How does a nanobody grip a surface that is both charged and greasy? The target, a DUF4258 domain-containing protein from Actinomycetes, presents arginines and a lysine alongside acidic residues, prolines and other nonpolar side chains. Burying a charge costs hydration, while burying carbon pays only if the shapes fit.

Target: MAQFLFVRRIRFTQSARKHRIGTARVLAVIRGQPPRIVPPPGPGLDEQWHWLGVDDRGLELEVIAVLTEKYLLVIHAMPTAFRRNEP

Starting nanobody: QVQLAETGGGLVQPGGARTLSCAASESVSSFEDMGWYRQAPGKPRELVAEIDDDGEISYGDSLKGRFTISRDNAANTVNLQMNNLAPEDTALYYCNALKLVGGWVATYWGQGTQVTVSS

Predicted complex (target, then binder):
């Protein structure tokens, strides 16, 4: 469950805001299923938390975040239809 | 490897002011987030101030509007202006930075600079 994540503030990187997916839609995805934990490719990098899930309007989103000391940093949020074409 | 170096610490009288600077070994504009944390002996490290790459600023709850963070691209520093200092501000002050590296987050810390507030 995403109960642990309610204790922390959520922030978005500038790149995560490109598709204008708001906090409520991201939270719906995060609360709806556990993340897939993706280990970093090397030392000095933080693991990524990946969600693939349906928001409150029935649209599938991809959400990627990193858990920092102070907040959950969303680095990517977009509809899955755009994933392979996003630069 | 990114290097962060803090300067500006030292002894200051109560009510005084001081500016801390954090120099980075690469452009300060390349980081997603840069900021200042502090830790007094026996206490947990706490956020003082942070500024992200779009200029959004956050301050720690206990600072009462006395501290200002800014980015100086020409000097390649992130600066913390501290005003009306009090003994409770005595701490080791650390620079921190977050960077996206190939879609991954890297976290960097400086060694810290001591600020001591006493008469």
């Amino acid at each position: 469950m995403a109960q642990f994540l309610f204790v922390r503030r959520i922030r978005f990187t500038q790149s995560a805001r490109k598709h204008r997916i708001g906090t409520a839609r991201v939270l719906a995805v995060i609360r709806g299923q556990p993340p897939r934990i993706v280990p970093p490719p090397g030392p000095g990098l933080d693991e990524q938390w990946h969600w693939l899930g349906v928001d409150d309007r029935g649209l599938e989103l991809e959400v990627i975040a990193v858990l920092t000391e102070k907040y959950l940093l969303v680095i990517h949020a977009m509809p899955t239809a755009f994933r392979r074409n996003e630069p | 490897q990114v290097q962060l170096a803090e300067t500006g610490g030292g002894l200051v009288q109560p009510g005084g002011a001081r500016t801390l600077s954090c120099a980075a070994s690469e452009s300060v504009s390349s980081f997603e987030d840069m900021g200042w944390y502090r830790q007094a002996p026996g206490k947990p490290r706490e956020l003082v101030a942070e500024i992200d790459d779009d200029g959004e600023i956050s301050y720690g709850d206990s600072l009462k509007g006395r501290f200002t963070i800014s980015r100086d691209n020409a000097a390649n520093t992130v600066n913390l202006q501290m005003n009306n200092l009090a003994p409770e501000d005595t701490a080791l002050y650390y620079c921190n930075a977050l960077k996206l590296v190939g879609g991954w987050v890297a976290t960097y810390w400086g060694q810290g600079t001591q600020v001591t507030v006493s008469s």

All structures and binding effects here come from computation rather than experiment. Numbering runs sequentially along each chain, not by an antibody scheme, and every mutation is in the binder.

The binder's CDR2 loop initially faces target R9, R11 and R17, while CDR3 lies along the target's loop from P39 to D46. Each mutant is built on the best design so far and compared with it.

## Mutant 1

Problem: Binder W104 rests against target V38, P39, P40, P41, L45, E47 and Q48. What does W104->P do?

Solution: It underperforms in silico by a wide margin, and no reliable pose emerges. Proline probably covers too little of this patch, and it also constrains the backbone.

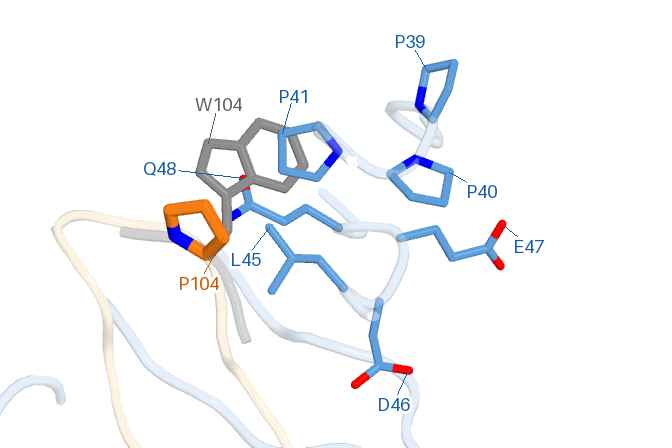
W104->P beside target P39, P40, P41 and L45, with the old side chain gray, the new one orange and target residues blue. Each close-up shows one of several predicted models, with close polar atoms joined by dashes; the text counts only contacts that most of the models share.

## Mutant 2

Problem: Can W104->M stand in for the tryptophan against the same prolines and L45 of the target?

Solution: This mutant also underperforms badly in silico and cannot be placed with confidence. Methionine is nonpolar and flexible, so the missing property may be a broad, flat ring.

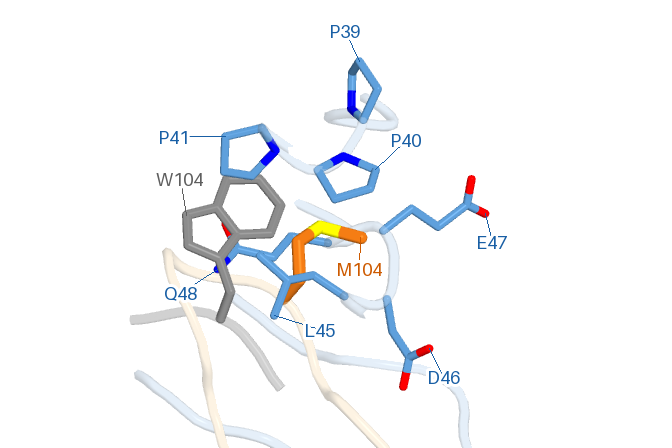
W104->M, laid onto the earlier design's pose, near target P39, P40, P41 and L45.

## Mutant 3

Problem: Binder T107 hydrogen-bonds to target D46. What follows from T107->R?

Solution: The mutant outperforms the starting design in silico and is carried forward. R107 lies against target D46, forms a salt bridge with it, and makes a backbone hydrogen bond with target G44. Pairing opposite charges probably helps, although contacts shift elsewhere too: binder D53 gains a salt bridge to target R11, and binder R45 loses one to target E69.

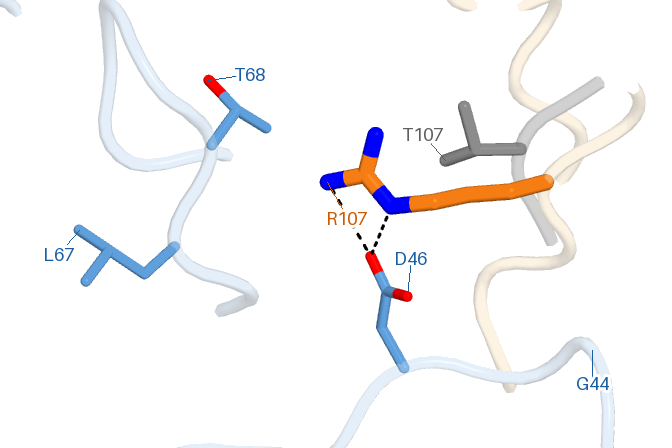
T107->R with target G44 and D46.

## Mutant 4

Problem: Binder E32 meets target R11 and T13, and binder D33 hydrogen-bonds to target Y71. Binder V105 touches target V66 and pairs backbones with target D46. How does E32->Y + D33->M + V105->K fare?

Solution: In silico it underperforms severely, leaving no trustworthy pose. Removing acids near an arginine or pushing lysine against valine could each be costly, but their effects cannot be separated.

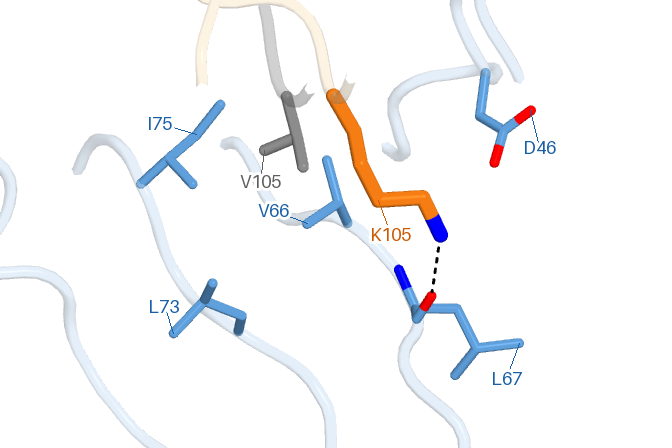
V105->K near target D46, V66, L73 and I75.

## Mutant 5

Problem: Binder L98 only grazes target T68 and Y71. Does L98->M matter?

Solution: The two designs perform about equally in silico, so leucine stays. M98 brushes target Y71 and L73, apparently trading one marginal contact for another.

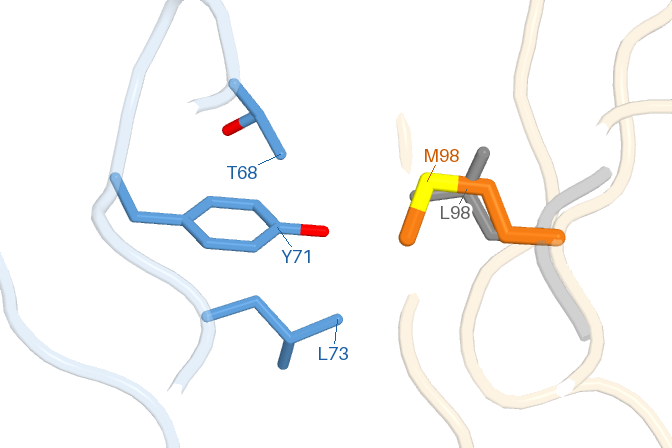
L98->M near target T68, Y71 and L73.

## Mutant 6

Problem: Binder W104 still covers target P39, P40, P41, L45 and Q48. What happens with another aromatic ring, in W104->H?

Solution: Histidine underperforms heavily in silico, with no dependable pose. It is smaller and more polar than tryptophan. Together with proline and methionine, it suggests that this patch needs the large nonpolar face of an indole.

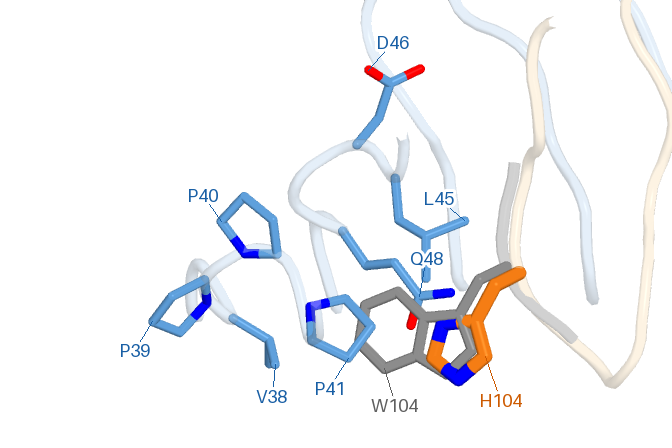
W104->H beside target P39, P40, P41, L45 and Q48.

## Mutant 7

Problem: Binder D54 forms a salt bridge with target R17. What is the effect of D54->W?

Solution: The result is a tie in silico, and aspartate is kept. W54 lies against target R17, while binder D53 loses its salt bridge to target R11. Aromatic rings can associate with arginine, which may offset the lost charge pairing.

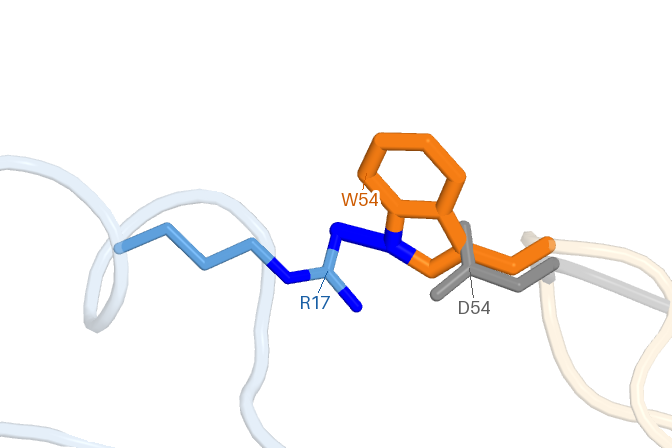
D54->W with target R17.

## Mutant 8

Problem: Binder A106 lightly touches target G44 and L45. What comes of A106->T?

Solution: It underperforms in silico. T106 presses against target L45, but the flanking backbone hydrogen bonds disappear, from binder V105 to target D46 and from binder R107 to target G44. The branched side chain may nudge the two backbones apart.

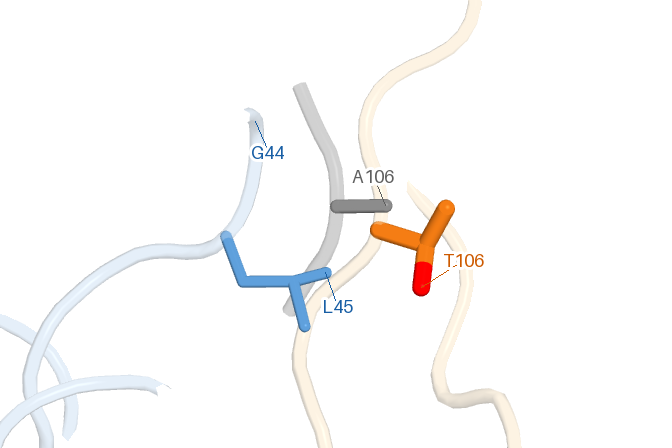
A106->T beside target G44 and L45.

## Mutant 9

Problem: Binder D33 leans on target Y71 and hydrogen-bonds to it. How does D33->S compare?

Solution: Performance holds steady in silico, and the mutation is set aside. S33 scarcely reaches target Y71, but binder E50 picks up a hydrogen bond to it, plausibly compensating.

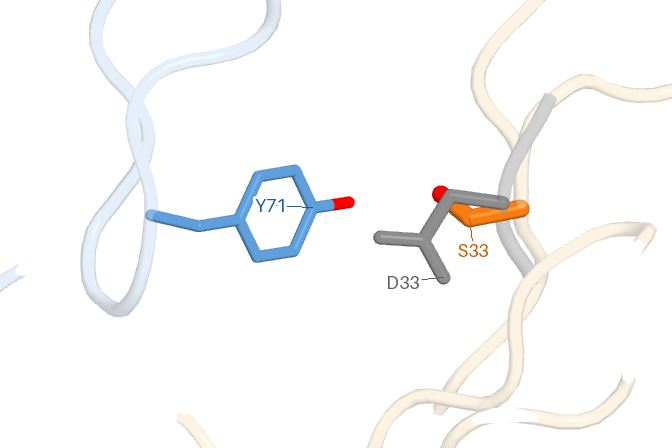
D33->S with target Y71.

## Mutant 10

Problem: Binder I57 makes glancing contact with target R9. What does I57->L change?

Solution: The mutant matches the best design so far in silico and is not adopted. L57 has no consistent target contact, so this position probably contributes little.

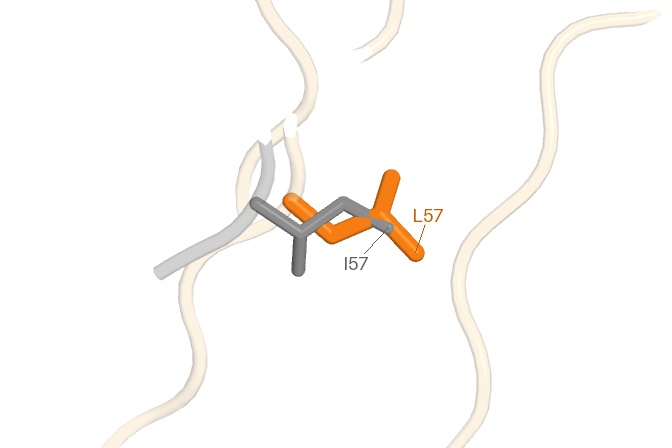
I57->L, with no target residue close enough to draw.

## Mutant 11

Problem: Binder S58 hydrogen-bonds to target R9 and touches K70. Binder L100 sits on target I75, and binder R107 holds target G44 and D46. What about S58->W + L100->V + R107->K?

Solution: The combination underperforms in silico. W58 meets target R9, V100 contacts target T13 instead of I75, and K107 keeps the salt bridge but loses the backbone bond to target G44. Any of these changes might be responsible.

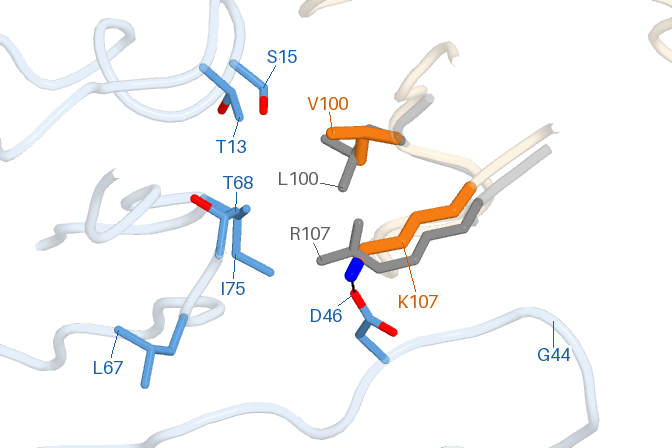
R107->K and L100->V among target T13, G44, D46 and I75.

## Mutant 12

Problem: Binder E50 now rests on target Y71. Where does E50->I lead?

Solution: It comes out level in silico, so glutamate remains. I50 merely skims target K70. Neither the charge nor the tyrosine contact seems essential in this design.

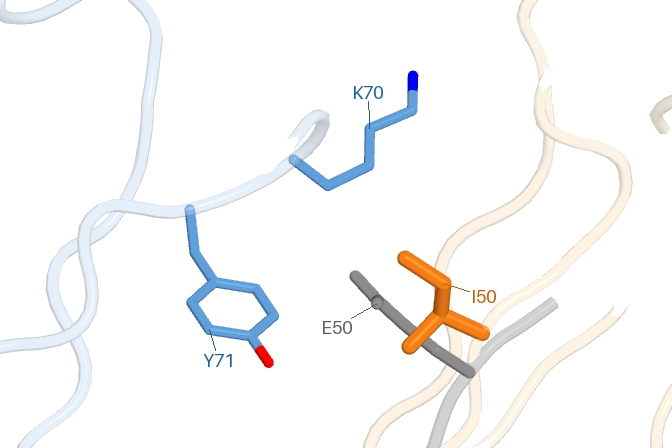
E50->I near target K70 and Y71.

## Mutant 13

Problem: Binder D52 forms a salt bridge with target R11, binder L100 touches target I75, and the backbone of binder G103 hydrogen-bonds to target Q48. How does D52->N + L100->F + G103->L perform?

Solution: It underperforms sharply in silico. F100 and L103 preserve the old contacts, whereas N52 only brushes target R11, F12 and R17. Binder E32 and D53 also lose bonds to target R11. A looser hold on that arginine or strain in CDR3 could contribute, but no single mutation can be blamed.

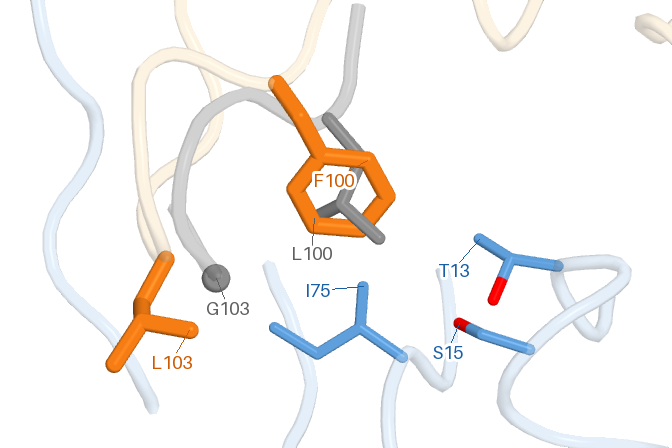
L100->F and G103->L with target T13, S15 and I75.

## Mutant 14

Problem: Binder D33 contacts target Y71, binder L100 target I75, and binder V105 target D46 and V66. What results from D33->Y + L100->I + V105->I?

Solution: The mutant underperforms drastically in silico, and its placement is uncertain. Crowding is conceivable, but without reliable contacts the cause stays unresolved.

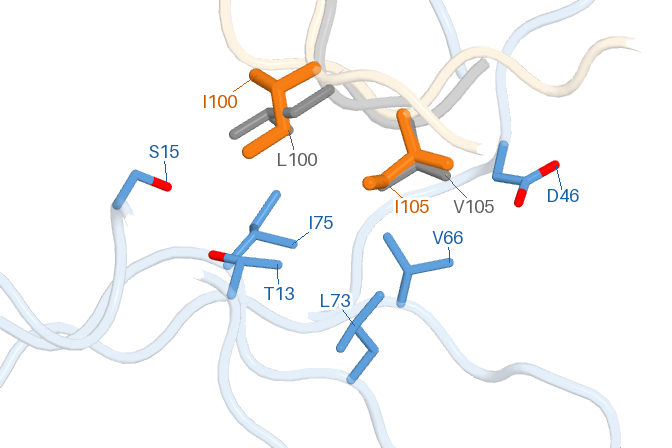
V105->I and L100->I near target D46, V66, L73 and I75.

## Mutant 15

Problem: Binder D33 bonds to target Y71, binder S58 meets target R9 and K70, and binder L98 grazes target T68 and Y71. What happens with D33->S + S58->F + L98->M?

Solution: This set outperforms the best design so far in silico, and all three mutations are kept. F58 settles against target R11, K70 and Y71, while S33 and M98 make only faint contacts. Binder E56 gains a salt bridge to target R9, and the backbone of binder Y59 bonds to target K70.

D33->S and L98->M were each neutral alone, which points toward the phenyl ring covering the tyrosine and the basic side chains' carbon stems. However, S58->F is never tested alone, so the gain may need the combination.

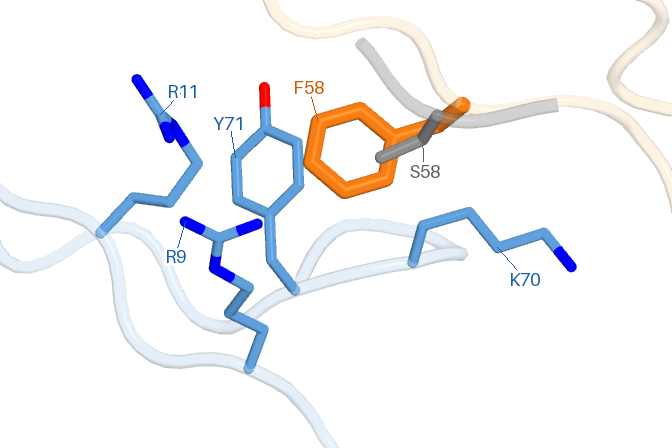
S58->F among target R9, R11, K70 and Y71.

## Mutant 16

Problem: Binder R107 lies along target D46, pairs with its charge and bonds to the backbone of target G44. What does R107->K do by itself?

Solution: Lysine underperforms arginine in silico. The salt bridge survives, but the packing on target D46 and the bond to target G44 are lost, as is binder V105's packing on D46. Charge alone seems insufficient: arginine's longer reach and flat tip may seat the loop better than lysine or threonine.

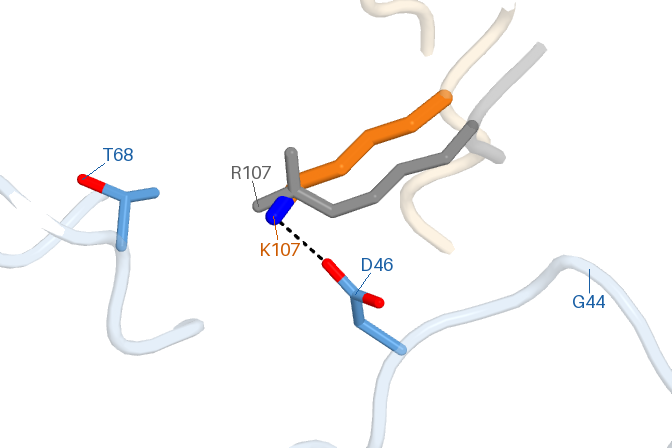
R107->K with target G44 and D46.

## Mutant 17

Problem: Binder D52 lies against target R11 and forms a salt bridge with it. What is the consequence of D52->L?

Solution: Leucine outperforms aspartate in silico and is retained. L52 packs against target R11 and Y71, while binder D53 gains a hydrogen bond to target Q14 and a salt bridge to target R17. Binder D54 and E56 pair with target R11 in the resulting model, so nonpolar packing may be worth more here than another acid. The polar asparagine of mutant 13 made no such firm contact.

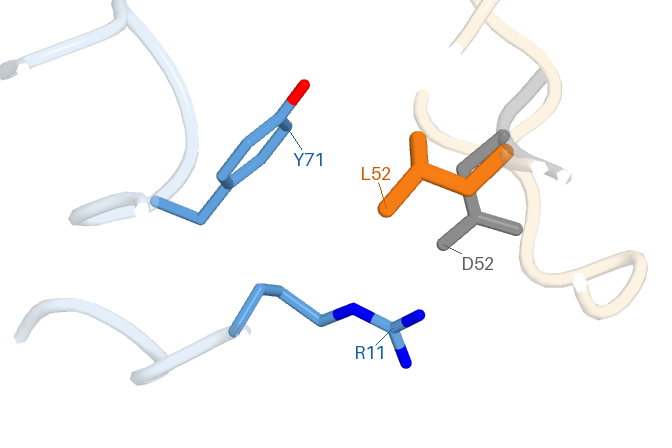
D52->L with target R11 and Y71.

## What this target wants

The best design overall carries D33->S + D52->L + S58->F + L98->M + T107->R. It far outperforms the start in silico, with a confidently predicted interface.

Final nanobody: QVQLAETGGGLVQPGGARTLSCAASESVSSFESMGWYRQAPGKPRELVAEILDDGEIFYGDSLKGRFTISRDNAANTVNLQMNNLAPEDTALYYCNAMKLVGGWVARYWGQGTQVTVSS

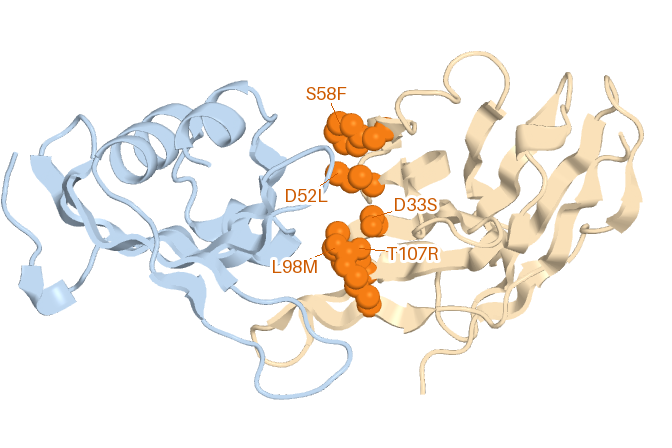
The final complex, with the target pale blue, the binder pale orange and side chains that differ from the start as orange spheres.

In the binder's CDR3, the predictions favor tryptophan at 104 over the target's prolines and L45, a small alanine at 106, and arginine at 107 against target D46. They disfavor smaller side chains at 104, threonine at 106 and lysine at 107. Binder L100, G103 and V105 complete this grip, and every mutant altering them underperforms, though always with other mutations present.

In CDR2, the predictions favor nonpolar side chains near target Y71: leucine at binder position 52 and, less certainly, phenylalanine at 58. Around them, binder D53, D54 and E56 supply acids for the target's arginines. Positions 33, 50, 54, 57 and 98 each tolerate the single replacement tried. The modelled interface rewards well-fitted nonpolar surface bordered by complementary charge, with the backbone hydrogen bonds to target G44 and D46 left intact.